# Tuning a minibinder against a Mut7-C RNAse domain protein

The binder covers a surface made of one face of the target's N-terminal helix, the loop that follows it and a second loop near the C-terminus. Arginines are plentiful there, and nonpolar side chains lie between them. The target is a Mut7-C RNAse domain-containing protein from Flavobacteriaceae, possibly just one domain of it.

Target sequence: MASATLNRRLRKFSESLFSKYKRSNKLPSTIIGVEHHEIQAVDHSGKYPKDLCTKLETELLKIAPLGEKGIDNYVGCCCEVRASNQLILLRLSIPISDLKFTRAIRPRTGQTIKRCQNCKQVFG

Starting binder, 69 residues: NDEEEEQRLWDRLYRRYSRRANRAKRRIMRRGARRGARNEEELSDEDQIEVFRIFSPMLIAMFREMERA

Helix 1 of the binder lies mainly against the target's loop from R103 to T112, while helix 2 runs along the target's N-terminal helix and the loop after it. All structures and binding outcomes here come from computation, not measurement. Each mutant is compared with the template, meaning the best design so far, and mutations always refer to the binder.

## The nonpolar center and the chain ends

The first mutant is D2F + Q7R + Q48W + F63A. D2 grazes target M1, Q7 hydrogen-bonds to target T112, Q48 rests on target N25, and F63 packs against target L10, R11, I31 and I105. The predicted verdict is a severely impaired binder, with no reliable docked structure. Removing the ring at 63 plausibly leaves a cavity, although any of the four mutations could contribute.

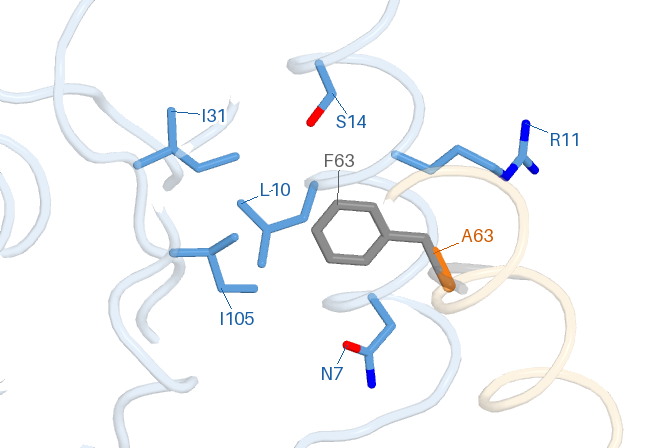
F63A overlaid on the template's pose near target L10, R11, I31 and I105, with the old side chain gray, the new one orange and target residues blue. Only one of the repeated predictions is pictured each time, with dashes for its possible hydrogen bonds; the discussion ignores those that don't recur across predictions.

In F55E + M66H + A69L, F55 starts out against target R108 and T109, M66 against target N7, and A69 at the fringe of target M1. This mutant is predicted to bind far worse, and its placement is uncertain. Glutamate might seem a natural partner for arginine, but it may be a poor substitute for a ring's broad packing surface.

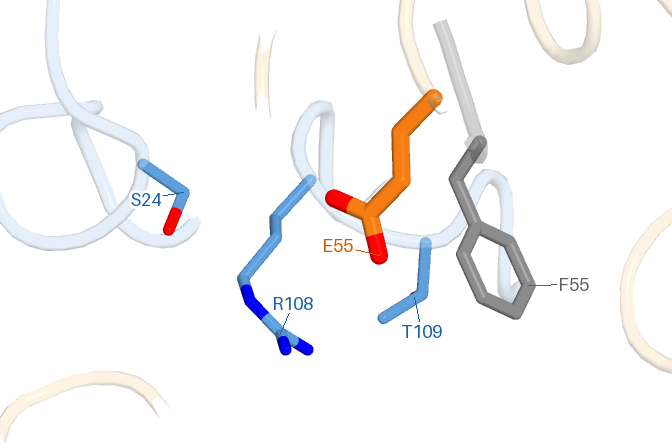
F55E beside target S24, R108 and T109.

A69Y alone enlarges the binder's last residue, which only brushes target M1. Given this mutation, the binder will likely bind about as well as before. The tyrosine does pack on target M1, and binder R53 comes close to the like-charged target R23. A contact between two chain ends, both probably mobile, may be worth little. The template stays.

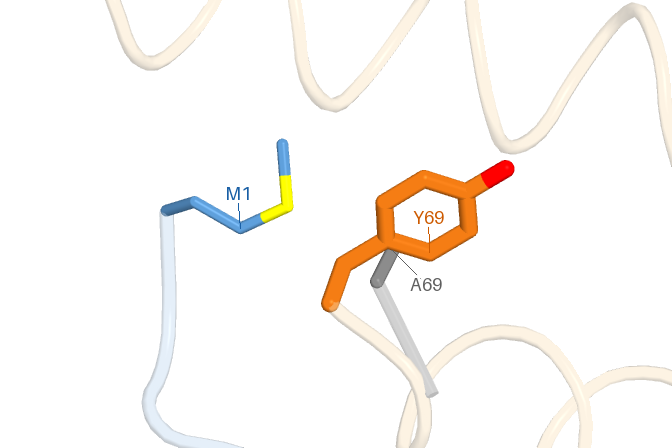
A69Y beside target M1.

## The aromatic contacts and the face of helix 2

E6M + W10V + F52H changes three well-connected residues. E6 forms a salt bridge with target R103 and hydrogen-bonds to the backbone of target A2. W10 lies on target R103, I105 and T112 and hydrogen-bonds to the backbone of target G110, while F52 covers target F18, K22 and L27. The prediction flags this mutant as looser than the template, with no dependable pose. Lost polar bonds and reduced nonpolar surface are both plausible causes.

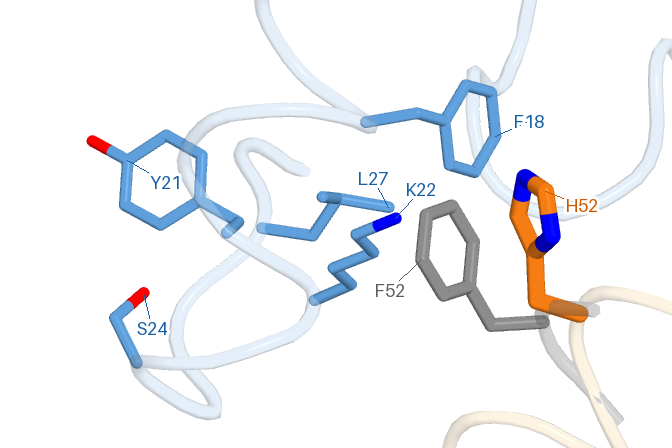
F52H among target F18, Y21, K22, S24 and L27.

I49Y + L59N + I60E replaces I49, which touches target R23, L59, which touches target F18 and P107, and I60, which touches target R11, E15 and F18. The computed consequence is greatly weakened binding, and no clear pose emerges. Polar groups at 59 and 60 would have to shed water to sit beside target F18, a cost that may explain the loss.

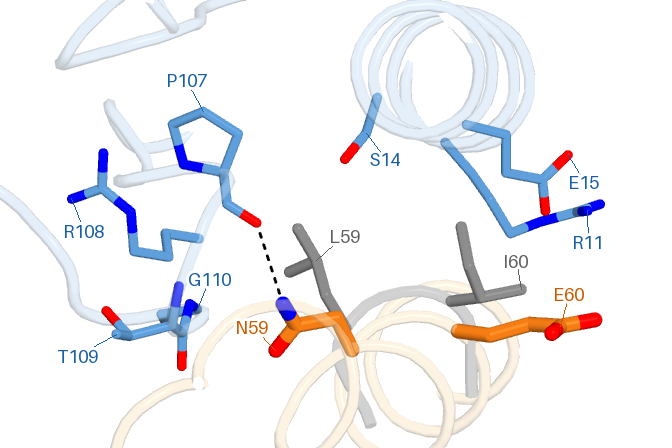
L59N and I60E with target R11, S14, E15 and P107 to G110.

I60W changes only the isoleucine lying across target R11, E15 and F18. In the model, it seems to diminish affinity. Tryptophan keeps target R11 and E15 but loses F18, and new contacts elsewhere, including a salt bridge from binder D45 to target R23, do not compensate. The site appears to suit a compact nonpolar side chain.

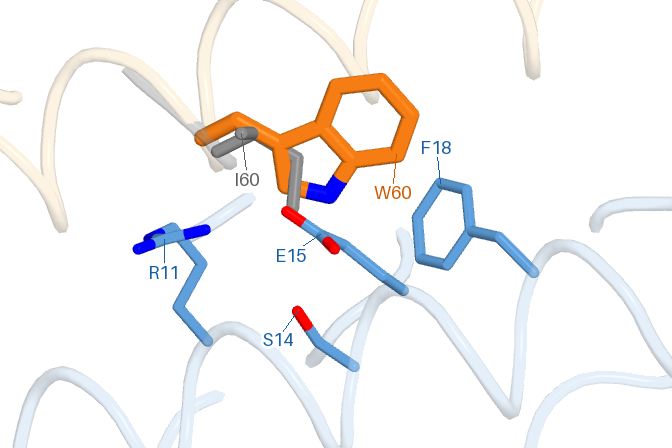
I60W against target R11, S14, E15 and F18.

F63R is another single mutation, at the ring that meets target L10, R11, I31 and I105. The verdict is a predicted binder much poorer than the template, without a trustworthy pose. Here the loss belongs to one position. Arginine is large, but it probably forces a positive charge into a nonpolar pocket bordered by target R11.

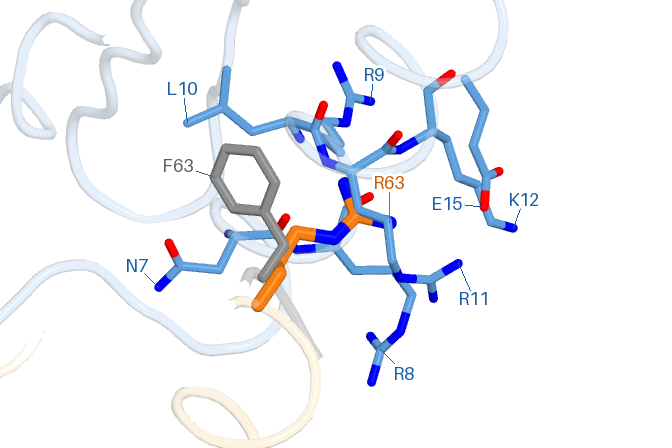
F63R overlaid on the template's pose, beside target N7 to K12 and E15.

W10S + Y14N + S56A + L59H spans both helices. W10 and Y14 cover the target loop around G110, with Y14 also touching Q111 there, while S56 and L59 meet target F18. The modelled interface is far weaker, and the binder finds no definite position. Shrinking both aromatics of helix 1 probably removes much of its packing, though no single mutation can be blamed.

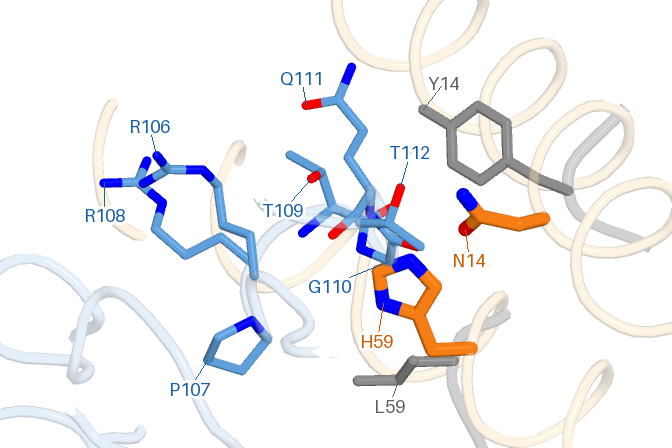
L59H and Y14N overlaid on the template's pose, along target R106 to T112.

## The charged rim and its neighbors

In E6L + I49V + R64A + E67R, E6 initially pairs with target R103, I49 touches target R23, and R64 sits against the like-charged target R11. E67 forms salt bridges with target R8 and R11. With these mutations, the binder is expected to bind far worse, and its docking is unresolved. A likely reason is that both acidic partners disappear, one replaced by a charge that the target's arginines would repel.

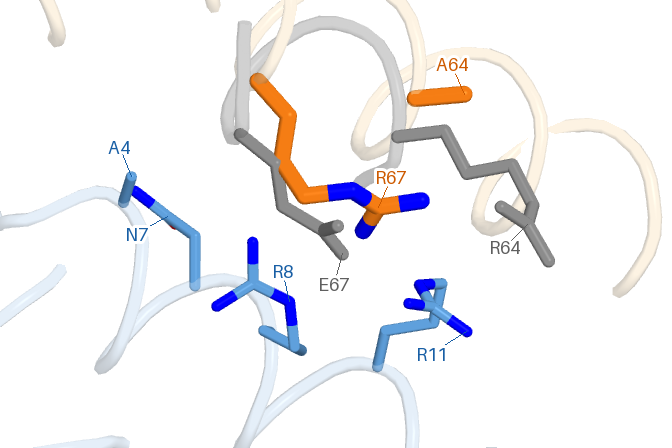
E67R and R64A overlaid on the template's pose, near target A4, N7, R8 and R11.

E40I + F63A + E67Y alters a loop residue that skims target R108, the ring beside target L10, and the glutamate bridging target R8 and R11. It is flagged as probably much looser than the template, and no convincing complex forms in the model. Tyrosine can stack on arginine but lacks the opposite charge, and alanine again would leave the pocket underfilled.

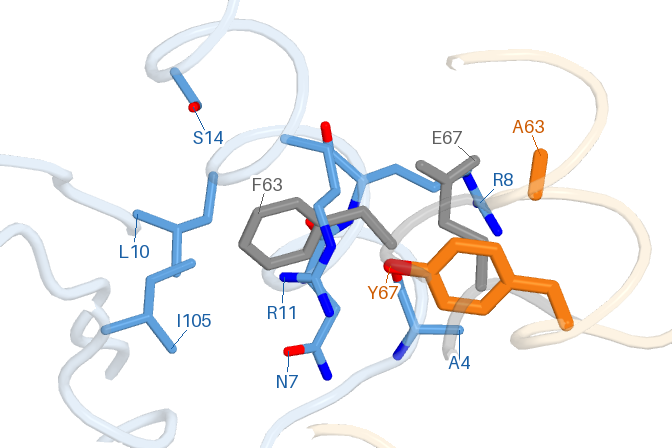
E67Y and F63A near target N7, R8, L10, R11 and I105.

E6Q + W10D + Q48W + E67H changes the glutamates paired with target R103, R8 and R11, the tryptophan on target I105 and the glutamine on target N25. The predicted consequence is sharply weakened binding, with the pose left in doubt. Glutamine and histidine can hydrogen-bond but cannot supply a negative charge. Aspartate at 10 does, but presumably where a large ring is more useful.

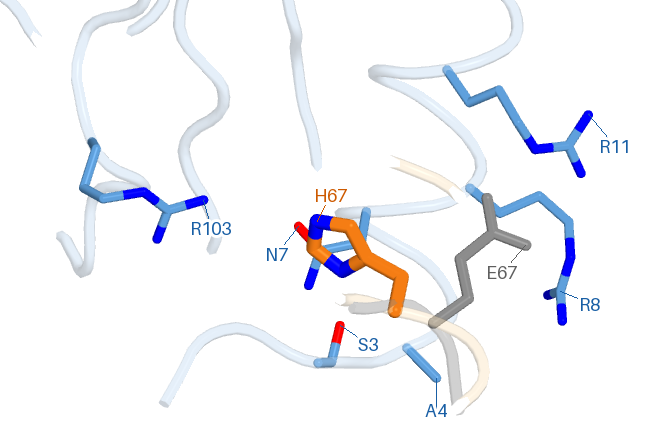
E67H overlaid on the template's pose, near target N7, R8, R11 and R103.

E6M + W10L + Y14H + F63D replaces three helix 1 residues that line the target's R103 to T112 loop, plus the ring against target L10 and I31. By prediction, it seems to cut affinity steeply, leaving no settled binding mode. Burying aspartate among nonpolar residues is probably costly, and the smaller side chains on helix 1 may add to the loss.

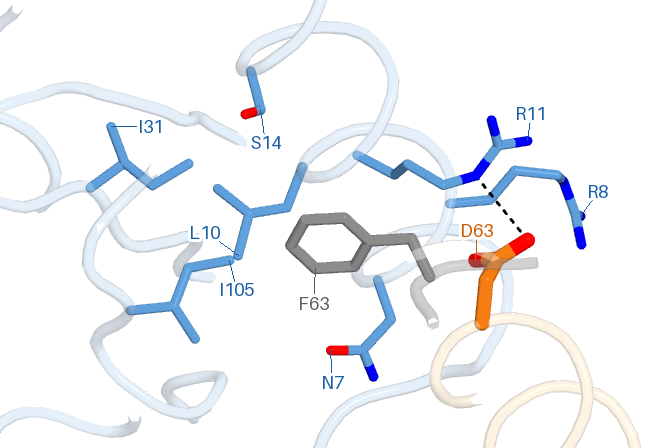
F63D among target L10, R11, S14, I31 and I105.

I49E swaps an isoleucine resting on target R23 for glutamate. The computed verdict is an improved binder, and it becomes the template. E49 still packs on target R23, without a salt bridge. Binder E40 gains a hydrogen bond to target S24 and packing on target R108, and binder E41 gains a salt bridge to that same arginine, while binder D45 loses its bond to target N25. Extra negative charge may suit this basic rim, although the contact changes lie away from the mutation.

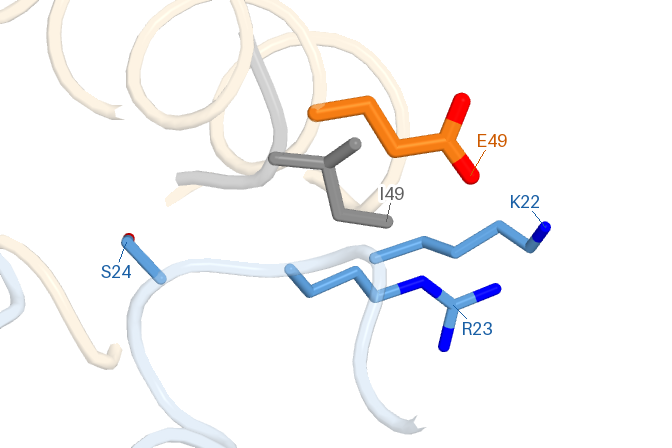
I49E beside target K22, R23 and S24.

## Helix 2 around target R11 and F18

P57A + F63L + R64E is built on the I49E template. P57 has no steady target contact, F63 occupies the pocket at target L10, R11, I31 and I105, and R64 lies against target R11. This interface is predicted to bind better, so all three mutations carry forward.

L63 keeps target L10 and R11 but no longer reaches I31 or I105. E64 packs on target R11, though it is now near the like-charged target E15. Binder F52 adds target S24 and binder I60 adds target S14, while binder E40 and D45 lose contacts. Relief of arginine repulsion could explain the gain, as could a steadier helix without proline. Leucine is tolerated in this combination, but its own effect is unknown.

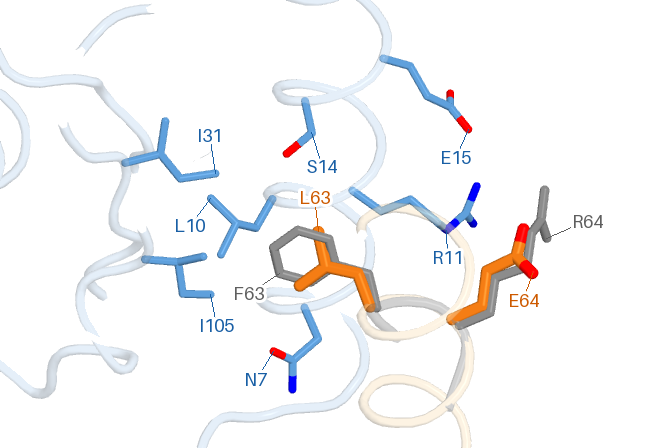
F63L and R64E near target L10, R11, E15, I31 and I105.

Next comes Q7L + L59F + E67A. In the current template, Q7 hydrogen-bonds to target R103 and T112, L59 packs on target F18 and P107, and E67 bridges target R8 and R11. Given these mutations, the binder is predicted to bind far worse. F59 actually reaches further, touching target S14, F18, I31, I105, P107 and G110. However, L7 merely packs on target T112 and A67 on target N7. The lost polar bonds may outweigh the added packing, or the larger ring may crowd the interface.

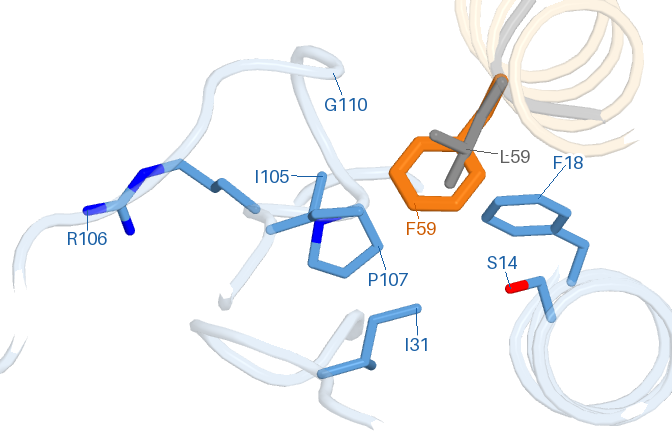
L59F among target S14, F18, I31, I105, P107 and G110.

Q7T + L63V + E67D shortens the glutamine bonded to target R103 and T112, the leucine on target L10 and R11, and the glutamate paired with target R8 and R11. The model flags it as probably far looser than the template and cannot place it with confidence. Each replacement keeps roughly the same chemistry, which suggests that reach matters. Valine and threonine also favor helices less.

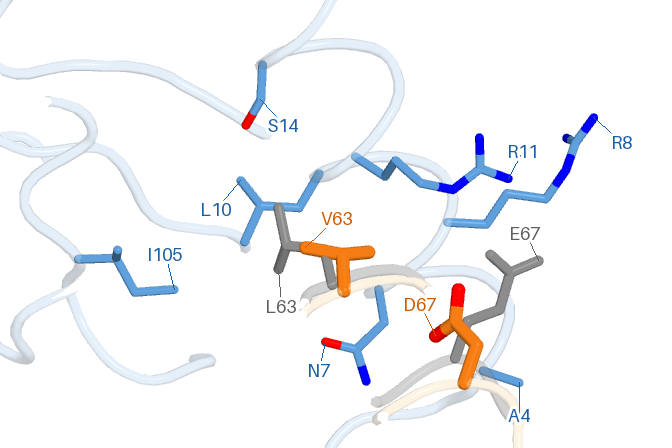
E67D and L63V overlaid on the template's pose, near target N7, R8, L10 and R11.

In I28V + E46A + S56A + A69F, neither I28 nor E46 has a steady target contact, S56 touches target F18, and A69 grazes target M1. The predicted consequence is strengthened binding, and this mutant becomes the template. The new residues keep the same contact pattern, while binder E49 gains packing on target K22 and binder F52 on target Y21. Alanine may suit a helix facing target F18 better than serine does, but the contacts do not single out a cause.

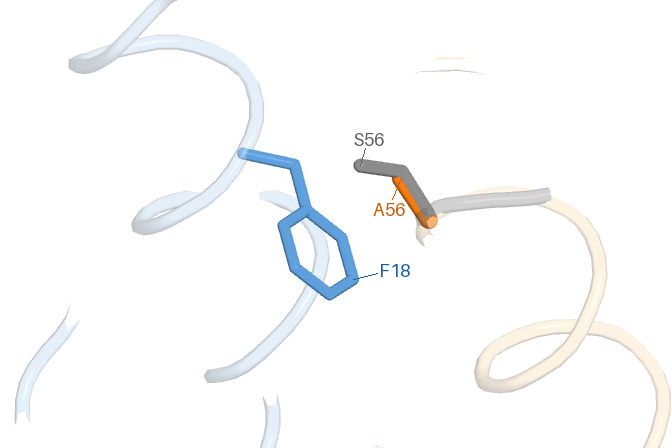
S56A against target F18.

## The assembled interface

The best design overall carries I28V + E46A + I49E + S56A + P57A + F63L + R64E + A69F. It is predicted to bind far better than the starting binder, with a confidently modelled interface.

Final binder: NDEEEEQRLWDRLYRRYSRRANRAKRRVMRRGARRGARNEEELSDADQEEVFRIFAAMLIAMLEEMERF

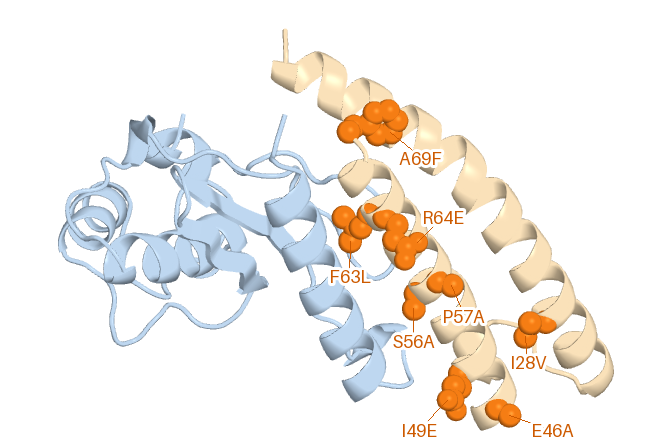
The final complex, with the target pale blue, the binder pale orange and side chains that differ from the start as orange spheres.

## What this target asks of a binder

The predictions favor a nonpolar stripe on helix 2. Binder F52, A56, L59 and I60 surround target F18, and phenylalanine or leucine at 63 covers target L10 and R11. Single mutations argue against tryptophan at 60 and arginine at 63, and every combination with alanine, valine or aspartate at 63 fares poorly too.

On helix 1, the favored designs keep the aromatics W10 and Y14 against the target loop around G110, with E6 and Q7 beside target R103. Support for these comes only from combined mutations.

At the rim, the predictions favor glutamate at binder 67 for target R8 and R11, at 49 near target K22 and R23, and, less certainly, at 64. They discourage shortening, neutralizing or reversing the charged side chain at 67, and placing charges in the nonpolar center. Added bulk or extra contacts alone do not reliably improve predicted binding.